# Minibinder design against phenylalanyl-tRNA synthetase subunit alpha

The target is phenylalanyl-tRNA synthetase subunit alpha from Flavobacteriaceae.

Target sequence: MKKDIEIPKSEGVYIAIVLEYNTEFEFDDWNAYLINDLDTDLEMVFVVTEGYDADRRTSKIRHAMPIVPKKSYAKVELMMEDVFTLNNKFSVSYFAESKLYDKKYIFRQNTINKKALRDIPHMESKGILMK

Starting binder, the first reference: QENLLKYYYNPDGDNPSEKILESRLKELEEWIAEAKEEIKTNKENAKKYRKYLADFEELYAIIKKAYELVKALKKKKKKKKQ

In silico complex, binder last:
């Protein structure tokens, strides 16, 4: 059953929902980041975000980034807490070393919260990491 | 813009295939059209979509230039071997 199937290697590219203090408004913000833990740059990075549950589905939001350097990160979007009761899907596509990769990341509803914070590679702030 | 081209085009090394560059350009064309429509019809969010549109158009220009250079490089290498 596994003979002629090419399975793309899982590779150090993650999505993290990071809790950061906003000094301008003096409260915490949750921000989505793309984390590049590879030793090579990501090129032509496309991210599409969408929230959903059994009954609802948000509009798709599209982001494009020309480069995400090796061992680094890039901000995708601010996440309002009202979407945490949804499943939050990030569809990510990028080039690394002249090959195309495509991966989807799903943060299940009600799993983004302060009790689940952990260290995030390459960042000082903590968040919820999806590999 | 010219600073980013070197990440997408290497005359002495590996480049993304023409097919994949074409696919990326088609995706951006759709995203650009969508953003332009949102700017026209959704005044509440127009500022946000103008930012997205600027990002899409910048990347489109870079990929388009890389695509044309990759095509030209392939044609040049074909002639050199003949």
């Amino acid at each position: 059953m596994k003979k002629d199937i090419e399975i793309p290697k899982s590779e150090g590219v993650y999505i993290a929902i990071v809790l950061e203090y906003n000094t301008e408004f003096e409260f915490d913000d949750w921000n989505a980041y793309l984390i590049n833990d590879l030793d090579t740059d990501l090129e032509m990075v496309f991210v599409v975000t969408e929230g959903y549950d059994a009954d609802r589905r948000t509009s798709k939001i599209r982001h494009a980034m020309p480069i995400v350097p090796k061992k680094s990160y890039a901000k995708v979007e601010l996440m309002m807490e009202d979407v945490f009761t949804l499943n939050n899907k990030f569809s990510v596509s990028y080039f690394a070393e002249s090959k195309l990769y495509d991966k989807k990341y799903i943060f299940r509803q009600n799993t983004i919260n302060k009790k689940a914070l952990r260290d995030i590679p390459h960042m000082e702030s903590k968040g919820i990491l999806m590999k | 813009q010219e600073n980013l081209l070197k990440y997408y085009y290497n005359p002495d090394g590996d480049n993304p295939s023409e097919k994949i560059l074409e696919s990326r350009l088609k995706e951006l064309e759709e995203w650009i059209a969508e953003a332009k429509e949102e700017i026209k019809t959704n005044k509440e969010n127009a500022k946000k979509y103008r930012k997205y549109l600027a990002d899409f158009e910048e990347l489109y220009a870079i990929i388009k230039k890389a695509y044309e250079l990759v095509k030209a490089l392939k044609k040049k290498k074909k002639k050199k071997k003949q």

All structures and binding effects here are computed predictions, not measurements.

Mutant 1 is Y8K+E34D. Binder loop residue Tyr8 lies against target Met44 and Pro66 and hydrogen-bonds to their backbones, while Glu34 in helix 1 forms a salt bridge with target Arg62. Following Y8K+E34D, the complex shows severely impaired predicted binding. No reliable docking emerges. Lysine lacks the ring and aspartate has less reach, so either could be responsible.

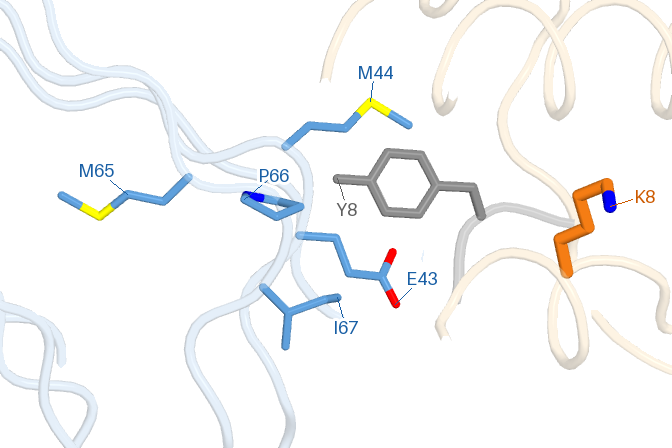
Y8K overlaid on the reference pose near target Met44 and Pro66, with the old side chain gray, the new one orange and target residues blue. Each close-up shows one of several predicted models, with close polar atoms joined by dashes; a bond that most other predictions lack is treated as absent in the text.

Mutant 2 is F56L+L59V, both in binder helix 2. Phe56 covers target Arg62, His63 and Ala64, and Leu59 meets target Phe46 and Pro66. Predicted target engagement is greatly reduced relative to the reference. The binder finds no dependable placement, possibly because leucine cannot cover the target strand as a flat ring does.

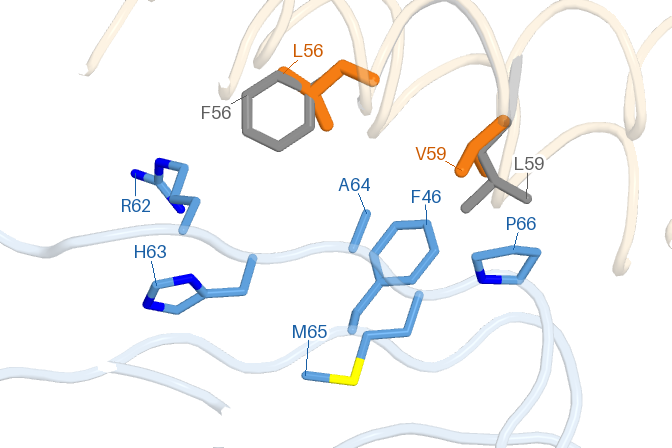
F56L+L59V overlaid on the reference pose near target Phe46, Arg62, His63 and Pro66.

Mutant 3 is E58K+I63T, also in helix 2. Binder Glu58 has no stable target contact, and Ile63 touches target Met44. With both replacements in place, the binder is predicted to bind better and becomes the reference. Lys58 reaches target Pro66, and Thr63 keeps the Met44 contact. Binder Leu59 also gains Met44, and the Asp14 backbone hydrogen-bonds to target Ser98. The broader contact may explain the gain, though neither replacement is isolated.

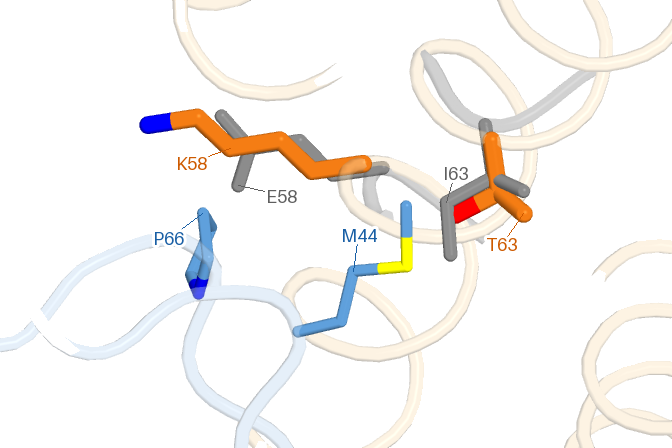
E58K+I63T with target Met44 and Pro66.

Mutant 4 is K6G+A66V. Neither binder Lys6, in the loop, nor Ala66, in helix 2, steadily touches the target. The binder ends up binding far worse in the prediction. Val66 only grazes target Met44. Binder Tyr7 loses target Glu43, Tyr8 loses its Met44 backbone hydrogen bond, and Lys58 loses target Pro66. Glycine may loosen the loop, or valine may crowd it.

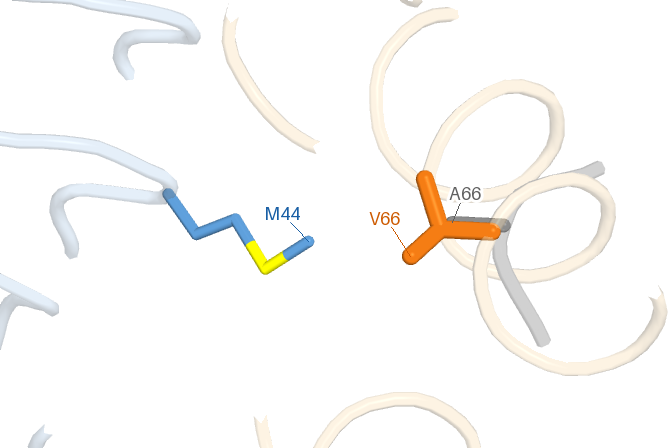
A66V with target Met44.

Mutant 5 is L5G+L59V. Binder loop residue Leu5 makes no lasting target contact, while Leu59 rests against target Met44, Phe46 and Pro66. Following L5G+L59V, the binder is predicted to bind more strongly and becomes the reference. Gly5 stays off the target, and Val59 trades Phe46 for target Ala64 and Met65. The compact side chain may fit this strand better. Its acceptance here casts suspicion on F56L in mutant 2, although the backgrounds differ.

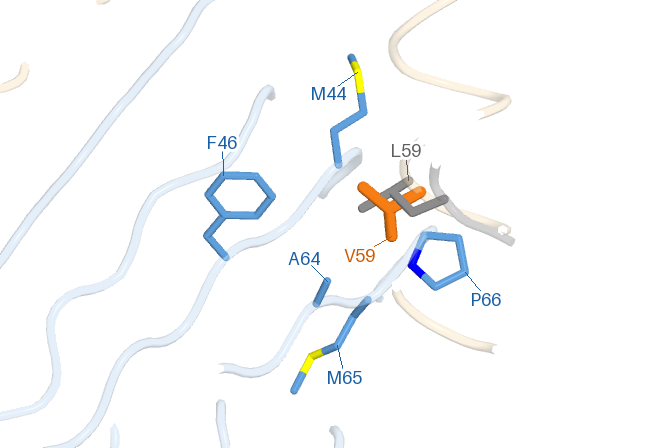
L59V with target Met44, Phe46, Ala64, Met65 and Pro66.

Mutant 6 is K6I+F56D. Binder Lys6 has no steady target partner, whereas Phe56 spans target Arg62 to Ala64. The modelled complex shows heavily impaired binding. The binder shifts, Ile6 makes no stable contact, and Asp56 merely brushes Ala64. A small charged group is probably a poor substitute for the ring, even with an arginine nearby.

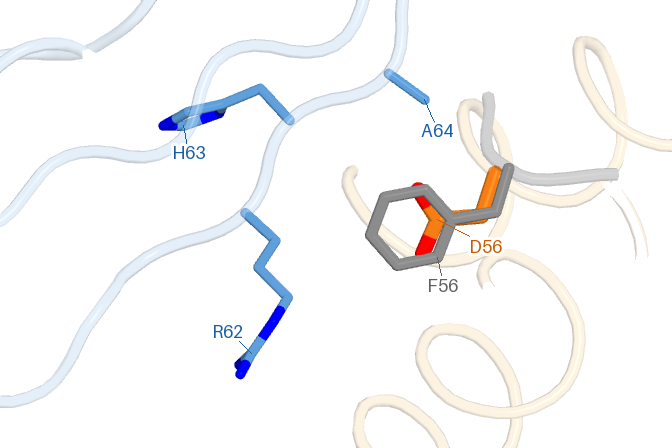
F56D with target Arg62, His63 and Ala64.

Mutant 7 is Y7L+F56V. Binder loop residue Tyr7 lightly touches target Ser98, and Phe56 lies across target Arg62 to Ala64. Computed engagement falls far below that of the reference. No credible complex forms. Both replacements remove rings, and the earlier results at binder position 56 make F56V the likelier cause.

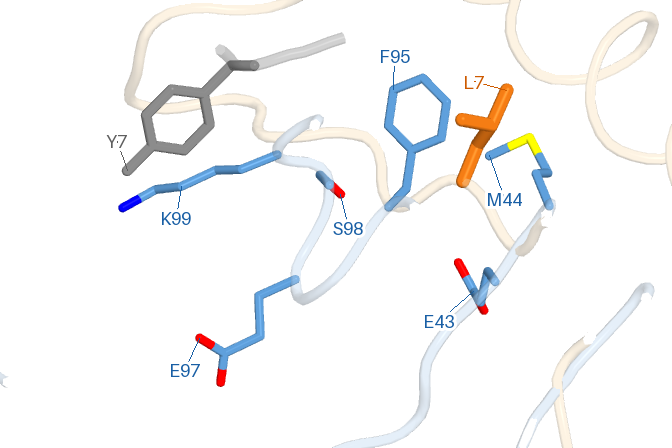
Y7L overlaid on the reference pose near target Glu43, Met44 and Ser98.

Mutant 8 is K6R+D55Y. Binder Lys6 lacks a consistent target contact, and Asp55 in helix 2 just grazes target Ala64. With this pair in place, the binder is expected to bind much worse. Its position on the target is uncertain, which the old contacts do not explain. Tyrosine may be too bulky here, but every mutant that replaces Lys6 also fares badly.

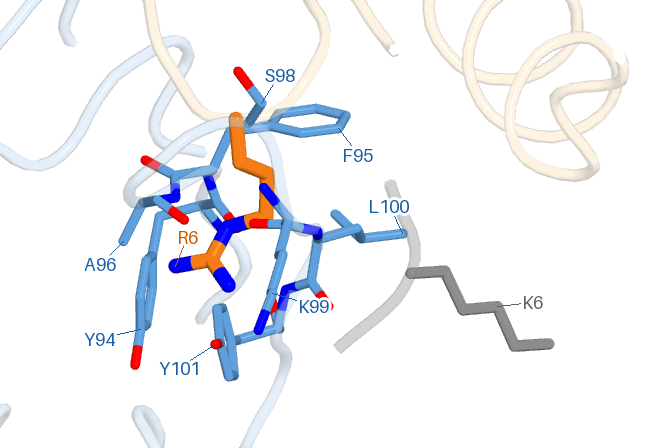
K6R overlaid on the reference pose near target Phe95, Ser98 and Leu100.

Mutant 9 is L21Y+W31E, both in helix 1. Binder Leu21 skims target Phe95, and Trp31 lies against target Phe46, Val48 and Arg62. The binder ends up with far worse predicted binding. It has no trustworthy docking. Glutamate probably cannot replace the broad indole on this largely nonpolar patch, and tyrosine may add crowding.

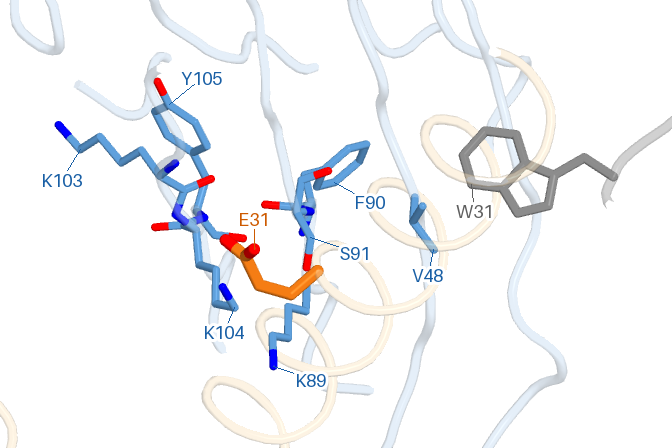
W31E overlaid on the reference pose near target Val48, Phe90 and Lys103.

Mutant 10 is G5Q+R24Q. Binder Gly5 has no regular target contact. Binder Arg24, in helix 1, hydrogen-bonds to target Ser93 and the Met44 backbone and leans on target Phe46 and Phe95. Following G5Q+R24Q, the binder is predicted to bind much more weakly. No arrangement is well supported. Glutamine is shorter and uncharged, so it probably cannot link all of arginine's partners.

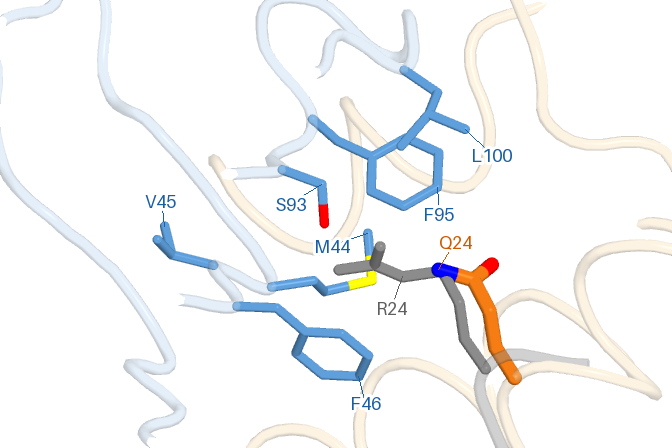
R24Q overlaid on the reference pose near target Met44, Phe46, Ser93 and Phe95.

Mutant 11 is I20E+K43P. Binder Ile20, in helix 1, makes only glancing contact with target Phe95 and Leu100, and Lys43 in helix 2 has no steady contact. Predicted engagement improves, and this mutant becomes the reference. Glu20 sits more fully against both target residues, perhaps using its methylene groups while its charge stays solvated. Binder Pro43 remains off the target but could influence helix shape, so the credit cannot be assigned.

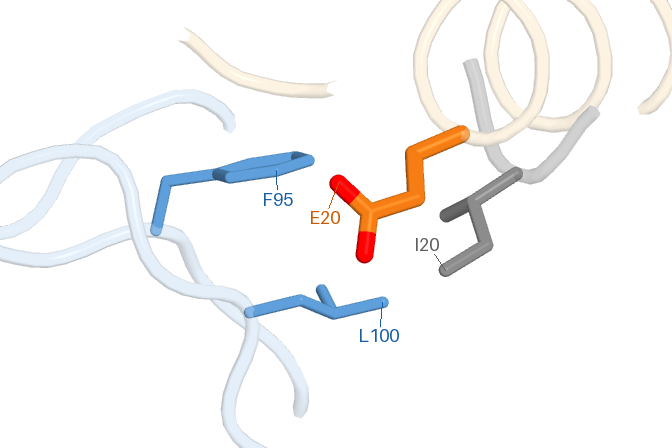
I20E with target Phe95 and Leu100.

Mutant 12 is E20D+F56V. Binder Glu20 contacts target Phe95 and Leu100, and Phe56 covers target Arg62 to Ala64. With these replacements in place, the binder is expected to bind far worse. It gains no convincing placement. Aspartate shortens the reach at position 20, but F56V, shared with mutant 7, could account for the loss alone.

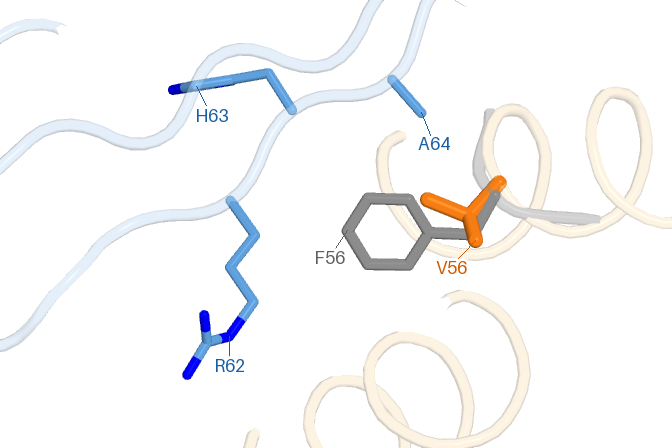
F56V overlaid on the reference pose near target Arg62, His63 and Ala64.

Mutant 13 is D14E+K19E. Binder loop residue Asp14 hydrogen-bonds through its backbone to target Ser98, while Lys19 in helix 1 has no stable target partner. The binder ends up binding about as well as before in the prediction, and the reference stays. Glu14 keeps the bond, as suits a backbone interaction, and Glu19 stays off the target. Binder Lys58 loses target Pro66, suggesting that this contact is dispensable.

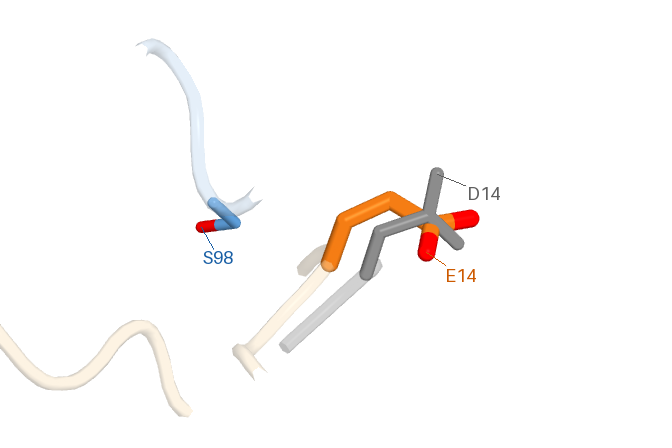
D14E with target Ser98.

Mutant 14 is L28W+T63I. Binder Leu28, in helix 1, meets target Phe46, and Thr63 meets target Met44. Following L28W+T63I, predicted binding is much weaker. The complex has no reliable geometry. Isoleucine restores the starting residue, which allowed docking, so crowding by tryptophan near Phe46 is the likelier reason.

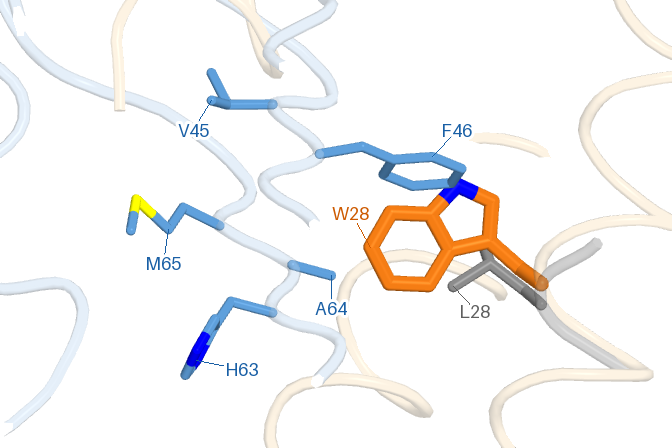
L28W overlaid on the reference pose near target Phe46, His63 and Met65.

Mutant 15 is E20V+W31F. Binder Glu20 rests against target Phe95 and Leu100, and Trp31 against target Phe46, Val48 and Arg62. The complex shows sharply impaired computed binding. No dependable docking results. Together with mutant 9, this suggests that position 31 needs the full indole, though valine's shorter reach at position 20 may also matter.

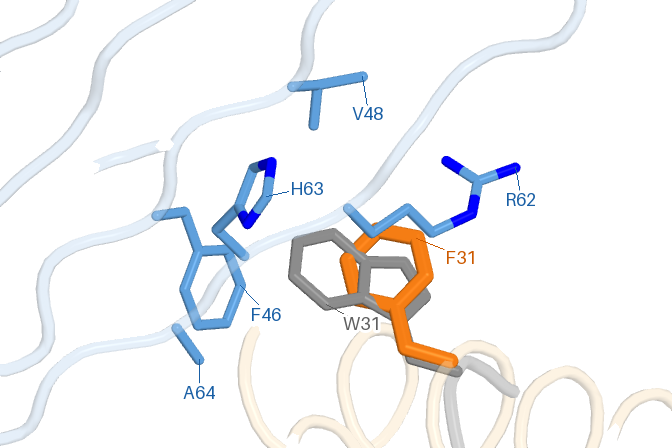
W31F overlaid on the reference pose near target Phe46, Val48 and Arg62.

Mutant 16 is E34L+Y52R. Binder Glu34 lies along target Arg62 and forms a salt bridge with it, while Tyr52 in helix 2 contacts target Ile61 and His63. Predicted engagement is greatly reduced relative to the reference. The binder docks differently: Leu34 touches target Phe46 and Arg62, while Arg52 pairs with target Glu43 and touches target Met44 and Phe95. These contacts apparently fail to compensate for the original salt bridge and ring.

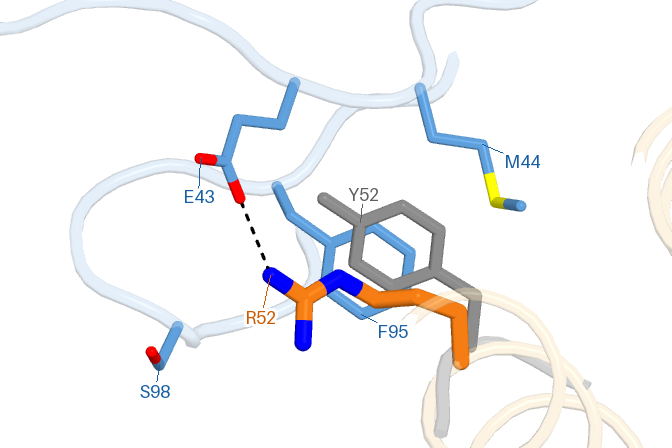
Y52R near target Glu43, Met44 and Phe95, with the old binder overlaid on the new pose.

The best design overall is mutant 11, which carries L5G+I20E+K43P+E58K+L59V+I63T. It has a confidently modelled interface and is predicted to bind far better than the starting binder.

Final sequence: QENLGKYYYNPDGDNPSEKELESRLKELEEWIAEAKEEIKTNPENAKKYRKYLADFEKVYAITKKAYELVKALKKKKKKKKQ

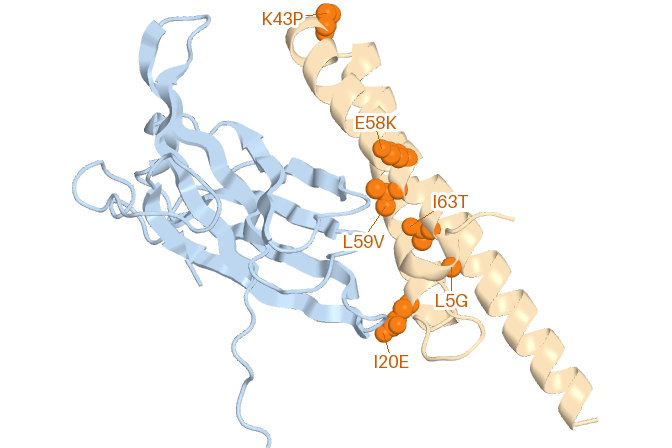
The whole final complex, with the target pale blue, the binder pale orange and side chains that differ from the start as orange spheres.

The predictions favor a binder that covers the target's exposed strands with large rings: Trp31 over target Phe46, Val48 and Arg62, Phe56 over target Arg62 to Ala64, and Tyr52 against target Ile61 and His63. In the binder loop, Tyr8 contacts target Glu43 and Met44 and hydrogen-bonds to the target Pro66 backbone.

They also favor long polar side chains at three binder positions. Arg24 links target Met44 and Ser93, Glu34 pairs with target Arg62, and Glu20 lies against target Phe95 and Leu100. Modest sizes suit binder Leu28 at target Phe46, Val59 along target Ala64 to Pro66, and Thr63 at target Met44.

The predictions disfavor shrinking or charging the rings, shortening the long polar residues, adding bulk at binder positions 28, 55 or 66, and replacing binder Lys6. Every mutant carries two replacements, so each single-position preference remains an inference.